# Mutating a nanobody against a CPCC family protein

The target is a CPCC family cysteine-rich protein from Flavobacteriaceae, and the binder is a nanobody. All structures and outcomes here come from a prediction model, and real binding may differ.

Target sequence: MERQQAIEEYSKIKLTELSQKERAEQLEVMTLEDWSDMDEWNSLPKSIQKEFEYGVEIKNPQSEKYNSVLMIWLKYSLQSVTNEFLSEKLNIDTIIGEPVELESCPCCGYRTIGERGNYDICKVCWWEDDGQDNQHSEQVMGGPNYGISLVMGRYNYLVYGLYDPKRTDLMEKKAEEREYKRGRIFEIIDNEYLVEKGTDWRWKITIA

Starting nanobody: EVQLVESGGGLVQAGGSLRLSCVASGIDIGNIKMAWYRQPPGNERDWVATILGTLLFYADSVKGRFTVSRDNAKNTLYLQMNSLEPEDTATYYCWDIDDNIWGQGTLVTVSS

Co-folded model of the target and the binder:
Amino acid sequence: MERQQAIEEYSKIKLTELSQKERAEQLEVMTLEDWSDMDEWNSLPKSIQKEFEYGVEIKNPQSEKYNSVLMIWLKYSLQSVTNEFLSEKLNIDTIIGEPVELESCPCCGYRTIGERGNYDICKVCWWEDDGQDNQHSEQVMGGPNYGISLVMGRYNYLVYGLYDPKRTDLMEKKAEEREYKRGRIFEIIDNEYLVEKGTDWRWKITIA
Amino acid sequence: EVQLVESGGGLVQAGGSLRLSCVASGIDIGNIKMAWYRQPPGNERDWVATILGTLLFYADSVKGRFTVSRDNAKNTLYLQMNSLEPEDTATYYCWDIDDNIWGQGTLVTVSS
Repeated sequence: MERQQAIEEYSKIKLTELSQKERAEQLEVMTLEDWSDMDEWNSLPKSIQKEFEYGVEIKNPQSEKYNSVLMIWLKYSLQSVTNEFLSEKLNIDTIIGEPVELESCPCCGYRTIGERGNYDICKVCWWEDDGQDNQHSEQVMGGPNYGISLVMGRYNYLVYGLYDPKRTDLMEKKAEEREYKRGRIFEIIDNEYLVEKGTDWRWKITIA
Repeated sequence: EVQLVESGGGLVQAGGSLRLSCVASGIDIGNIKMAWYRQPPGNERDWVATILGTLLFYADSVKGRFTVSRDNAKNTLYLQMNSLEPEDTATYYCWDIDDNIWGQGTLVTVSS
């Protein structure tokens, strides 16, 4: 199966799985985004495109007329997902084509970041990439990751499943690790060191 | 497809013990990160314990009373709960962190 066909088939499944709340929330988010660079968006009925002008409220989010809008979002969201994940979800043998390549998240190591240091949010661990890496990993930089340093984010991800274990609201939104390729591997060794496999970087765990 | 099914919950007197099971299908639990979380009535989910390879991590509130173990032959994660207190009353969930799959939960009620 061609990759874009597999993405479309899986997107159809995901569309049927959206709750009424999820559907409404996503359509509202799309009113705040610019989709005009996409040919598929520009092929929508003009009346539908106009409903997504900045800040306009979507009055009937459950209407089937928005299925094509949500399909655009779903397909866009899956462009970096692995062929192995898609083939498993669709129960098919082979997918032809390559995912869009992303950078490794400096916190969890999965390829979920578009450009390093551009505040992209990792869908796996929810770290917001402020450009920190190994050389500055012990610093608390403030900003979008609050009081959490990169080394603590790495530890928290490995132990709690998120960079900040207090963000229990994000657990339902977390992507599966296997959705993305793994680029970097972080491990806890002997409950004493946090290491990056294949490098000399290590941090002696100093948890209070 | 991956599924987790918890069992072993029920009503128990304070000071009692229960063992929760989380049976996995569609994955091999031997090498993945798994956790136990609990949700007390009317509250948010709280972290209980994590198994990461051979490493075990526990919340301070359960240390010394709860033990996580894994049986790879049965593809099952366990939570042994001893010296139960009324504050342990919650729905207990197992979580496959790697795949972001939750079980449907098992209710534990600890009476005083």

Residues are numbered sequentially along each chain, without an antibody numbering scheme. The nanobody's CDR2 and nearby framework lie against the target's Y155–Y160 helix and reach I188 on a strand. CDR1 touches the same helix, while CDR3 runs along target G161, M171 and K174–R178. Each trial is compared with the working design, the best so far.

## Trial 1: L52V + I97E + D98L

In CDR2, L52 rests on target L158. In CDR3, I97 touches target G161, and the backbones of I97 and D98 hydrogen-bond to target K174 and E177, respectively.

Predicted affinity falls steeply, and the model cannot place the variant reliably. Putting a charge against G161 may be costly, but the three mutations cannot be separated.

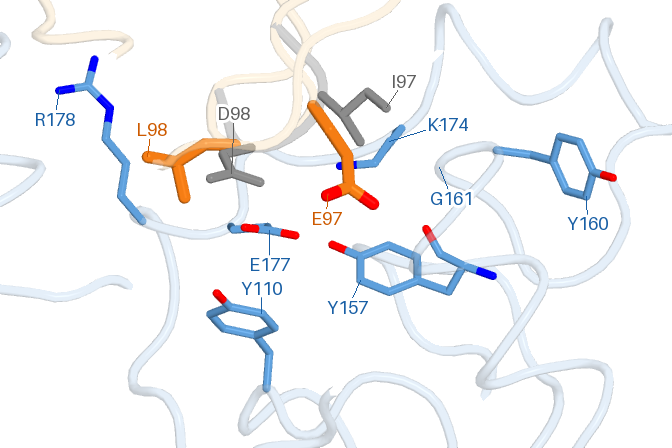
I97E and D98L, overlaid on the earlier pose near target G161, K174 and E177, with old side chains gray, new ones orange and target residues blue. Dashes in these pictures mark polar contacts in a single prediction; the description keeps to bonds found in a majority of the models.

## Trial 2: K33F + F57Q + D99T

K33 in CDR1 contacts target Y157 and L158 and forms a salt bridge with E177. F57 in CDR2 covers target Y155, V159 and I188, and D99 pairs with target R178.

This is a much poorer predicted binder, again with no dependable pose. Removing those charge pairs and an aromatic contact together is plausibly too much.

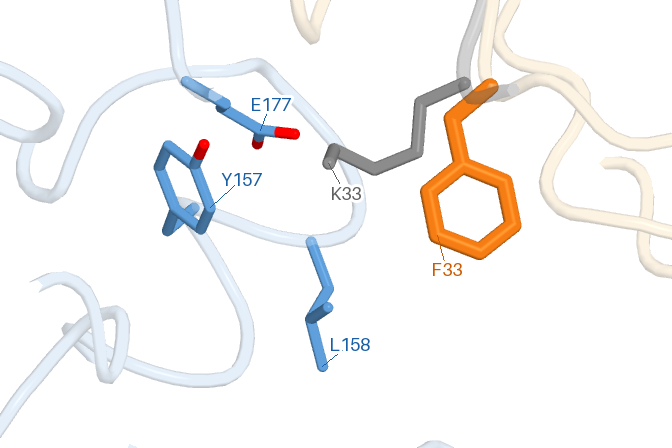
K33F, overlaid on the earlier pose beside target Y157, L158 and E177.

## Trial 3: T50S

T50 in CDR2 leans on target V159 and hydrogen-bonds to its backbone.

Predicted affinity rises sharply, and this becomes the working design. Serine keeps the hydrogen bond but gives up the packing. Losing a methyl group may ease the fit, though the contacts do not explain so large a gain.

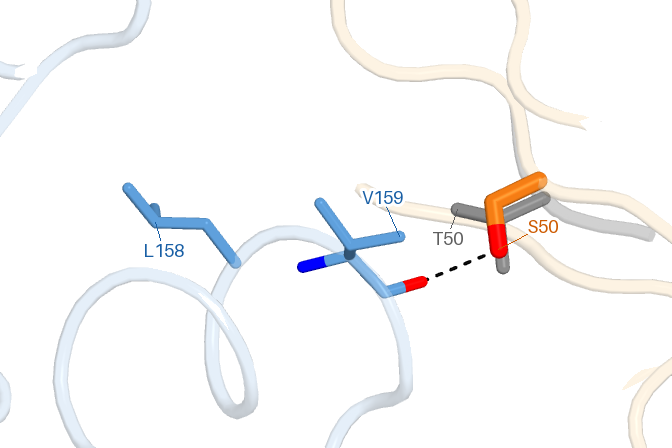
T50S beside target L158 and V159.

## Trial 4: F57Y

In the working design, F57 lies against target V159.

The variant scores below it. Tyrosine keeps that contact and adds a hydrogen bond to target N191, which perhaps fails to repay the cost of taking its hydroxyl out of water.

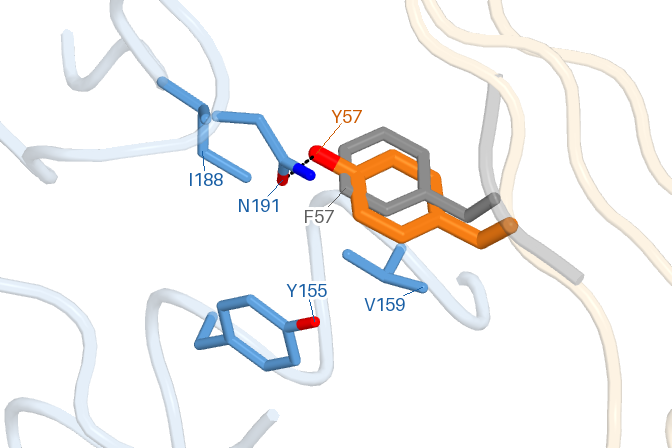
F57Y among target Y155, V159, I188 and N191.

## Trial 5: L52P + L55N + F57L

All three sit in CDR2: L52 touches target L158 and I188, L55 touches I188, and F57 touches V159.

The modelled interface deteriorates badly. P52 only grazes its partners, N55 bonds to the I188 backbone and meets N191, and L57 stays on V159. Binder K33 also ends up near the like-charged target R182. Thinner hydrophobic cover or a proline-distorted loop could be responsible.

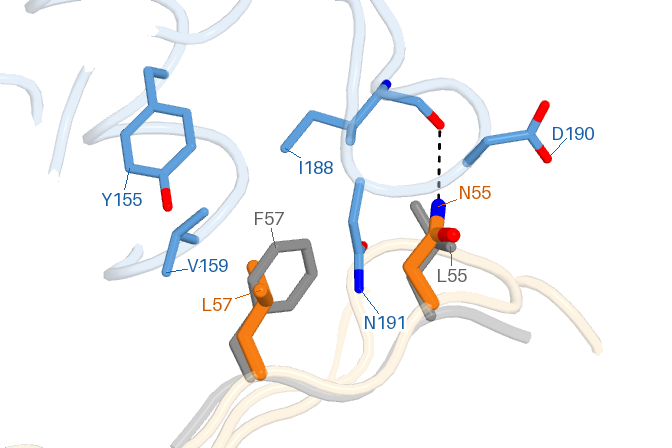
L55N and F57L near target V159, I188 and N191.

## Trial 6: K33R + D98N

K33 contacts target L158 and pairs with E177. D98 bonds to E177 backbone to backbone, bringing two negative charges close.

The modelled interface improves, and both mutations are carried forward. R33 keeps the salt bridge and adds hydrogen bonds to the backbone of target Y157 and L158. N98 preserves the backbone bond without the repulsion. Either change, or both, could account for the gain.

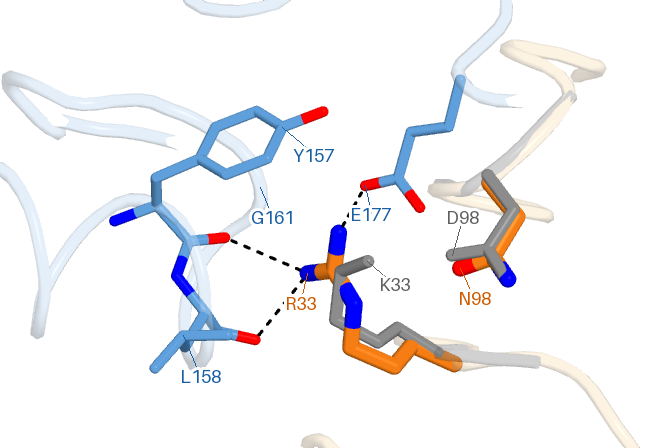
K33R and D98N around target Y157, L158 and E177.

## Trial 7: L55I

L55 rests on target I188.

Predicted affinity holds about steady, so leucine stays. Isoleucine touches I188 and also N191, suggesting that the exact branching matters little here.

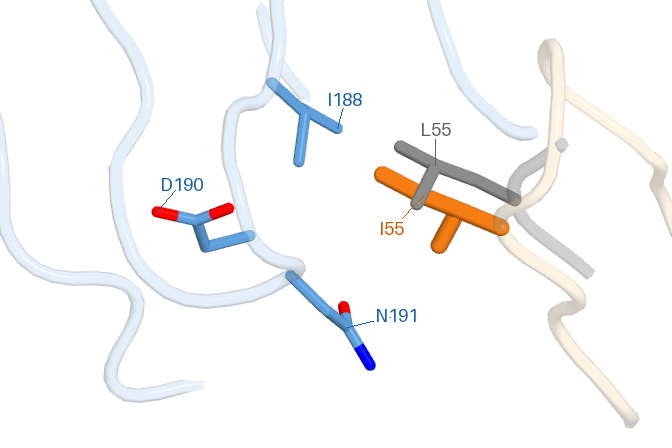
L55I beside target I188, D190 and N191.

## Trial 8: I32N + S50T + L52I

I32 in CDR1 has no consistent target contact. S50 bonds to the backbone of target V159, and L52 lies on L158 and V159.

This is a better predicted binder and becomes the working design. N32 still makes no stable contact, T50 regains its packing on V159, and I52 only brushes the helix. The contacts leave the gain unexplained, and the restored threonine may be helping or merely tolerated.

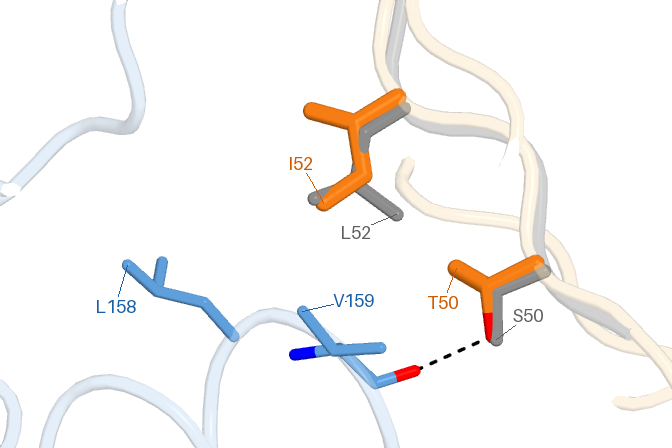
S50T and L52I against target L158 and V159.

## Trial 9: N100D

N100 in CDR3 touches target K174 and hydrogen-bonds to the backbone of M171 and K174.

Predicted affinity falls. Aspartate forms a salt bridge with K174 but loses those hydrogen bonds, and binder R45 and W95 shed contacts nearby. The likely reason is that an amide can donate hydrogen bonds to backbone carbonyls, whereas a carboxylate cannot.

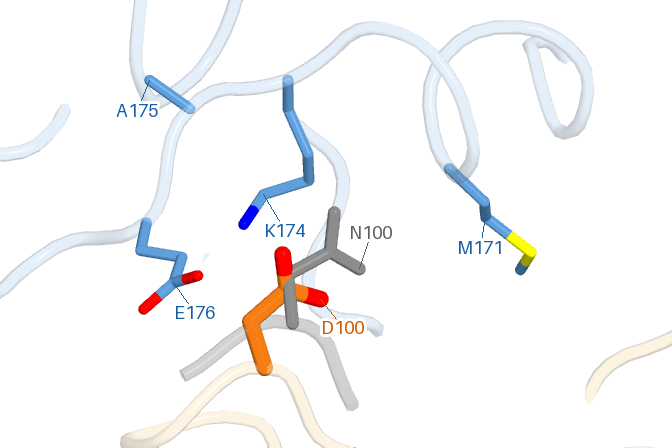
N100D near target M171, K174 and E176.

## Trial 10: L55H

L55 now contacts target I188 and D190.

The variant scores about level and is not kept. Histidine touches I188 and N191 and hydrogen-bonds to both, while binder F57 loses contact with N191. The gains and losses may cancel.

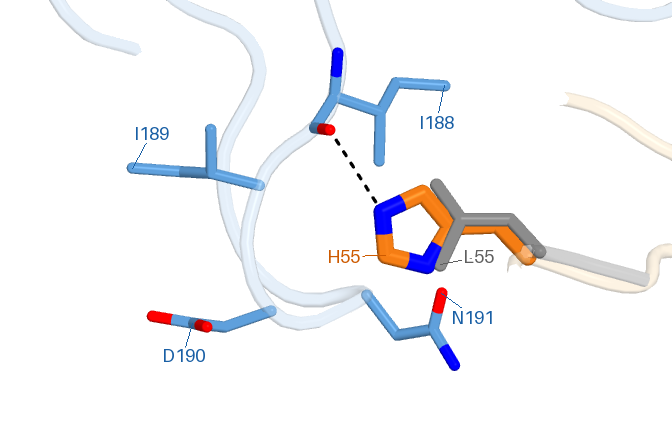
L55H alongside target I188, D190 and N191.

## Trial 11: I52M + F57L + W95L

I52 skims target L158 and V159, and F57 covers V159, I188 and N191. W95 in CDR3 spans target G161, L162, M171 and K174.

The variant scores far below the working design. M52 sits more fully on the helix, but L57 loses I188 and L95 hardly reaches the target. Binder Y37 and R45 also leave M171. Replacing two aromatic rings with leucines probably leaves gaps that methionine cannot offset.

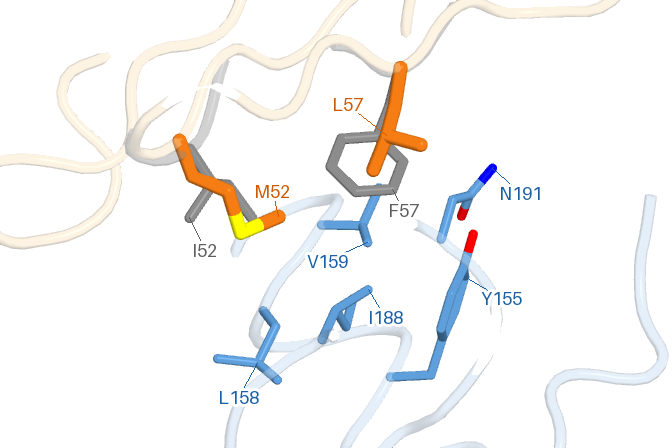
I52M and F57L near target L158, V159 and I188.

## Trial 12: F57W + N100W

F57 lies on target V159, I188 and N191, while N100 bonds to the backbone of M171 and K174.

The modelled interface deteriorates. W57 adds hydrogen bonds to target Y155 and N191, and W100 spreads onto G161, L162 and M171 but drops the bond to K174. Binder E44, W47 and L55 each lose a contact, so the added bulk may shift the nanobody.

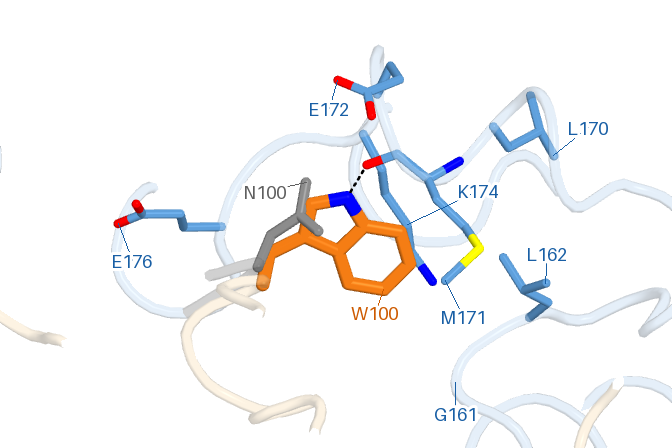
N100W among target G161, L162, M171 and K174.

## Trial 13: I97L + D99H

I97 touches target G161 and bonds through its backbone to K174. D99 pairs with target R178 but sits near the negative E176.

Predicted affinity is essentially unchanged, and neither mutation is adopted. L97 keeps G161 but loses the backbone bond, and H99 simply rests on R178. Relief from repulsion may balance the lost salt bridge.

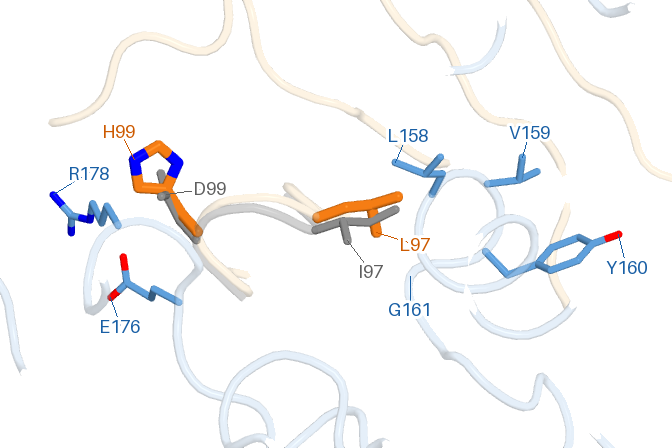
I97L and D99H near target G161, E176 and R178.

## Trial 14: N100I

The N100 amide bonds to the backbone of target M171 and K174.

The result is a poorer predicted binder. Isoleucine lies against K174 and E176 without those hydrogen bonds, and binder I97 also loses its bond to K174. As with aspartate and tryptophan, incomplete bonding to this stretch of backbone seems the likely cost.

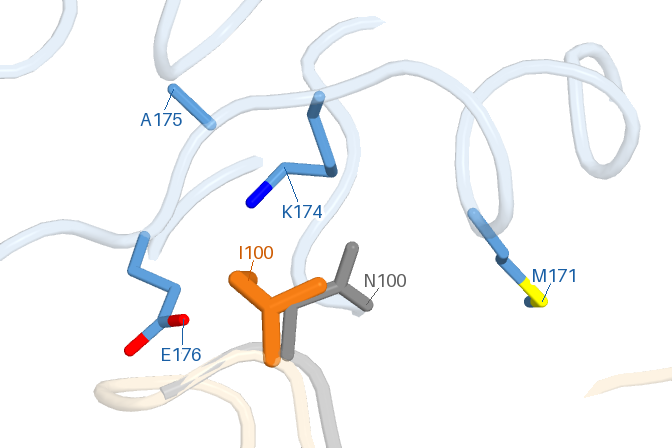
N100I beside target M171, K174 and E176.

## Trial 15: L55N

L55 sits against target I188 and D190.

The modelled interface is about as good as before, and leucine remains. Asparagine hydrogen-bonds to the backbone of I188, D190 and N191, apparently an even trade for hydrophobic contact. This suggests that the drop in trial 5 owes more to L52P or F57L, although the background differs.

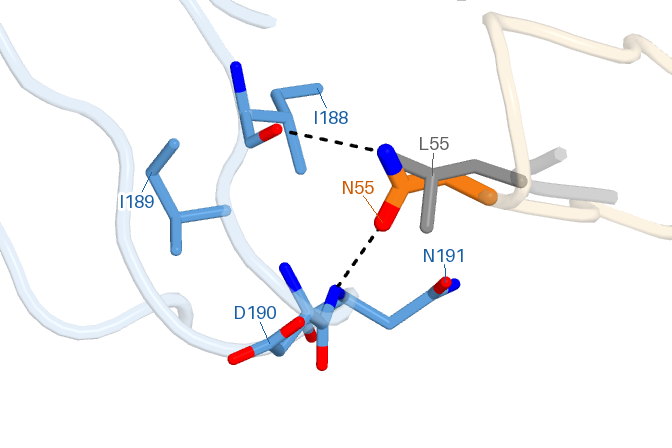
L55N next to target I188, D190 and N191.

## Trial 16: T50A

T50 presses on target V159 and bonds to its backbone.

Predicted affinity falls, so threonine stays. Alanine loses the hydrogen bond and scarcely reaches V159, though binder W47 picks up a bond to that backbone. The hydroxyl shared by serine and threonine appears to be what matters.

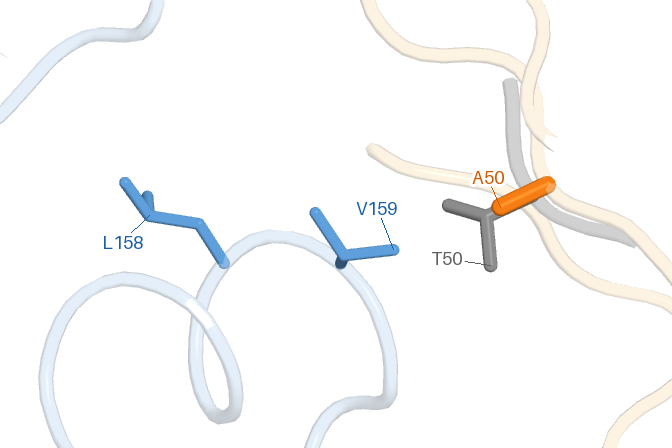
T50A beside target L158 and V159.

## The final design and what the target favors

The best design comes from trial 8 and carries I32N + K33R + L52I + D98N, with position 50 back at threonine. It is a far better predicted binder than the start, and its interface is modelled with confidence.

Final nanobody: EVQLVESGGGLVQAGGSLRLSCVASGIDIGNNRMAWYRQPPGNERDWVATIIGTLLFYADSVKGRFTVSRDNAKNTLYLQMNSLEPEDTATYYCWDINDNIWGQGTLVTVSS

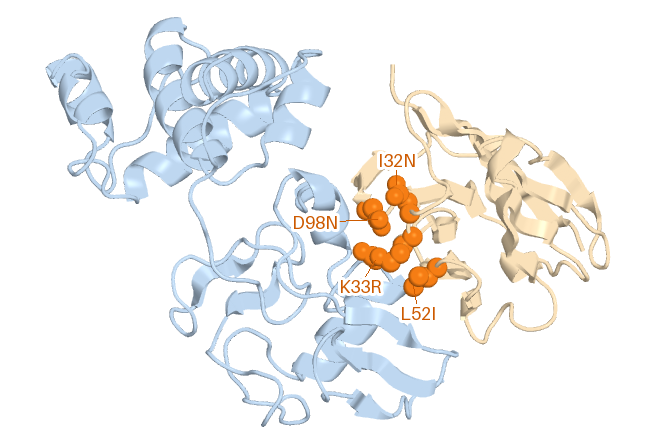
The final complex, with the target pale blue, the nanobody pale orange and side chains that differ from the start as orange spheres.

The predictions favor side chains that hydrogen-bond to the target's backbone: a small hydroxyl at binder position 50 for V159, and asparagine at 100 for M171 and K174. Around target E177, they favor arginine at 33 with neutral asparagine at 98, tested only as a pair.

Hydrophobic cover comes from binder F57 over target V159 and I188, and from W95 over G161, L162, M171 and K174, though W95 is changed only alongside other residues. Framework Y37, E44, R45, W47 and W102 supply further contacts that no trial tests directly. Position 55 accepts polar or nonpolar side chains, and 97 and 99 tolerate leucine and histidine together.

The predictions argue against removing the hydroxyl at 50, replacing N100 with an acidic or hydrophobic residue, or exchanging F57 for a smaller, larger or more polar side chain. On this target, a new hydrogen bond or salt bridge can still come with lower predicted affinity, especially when existing contacts are lost.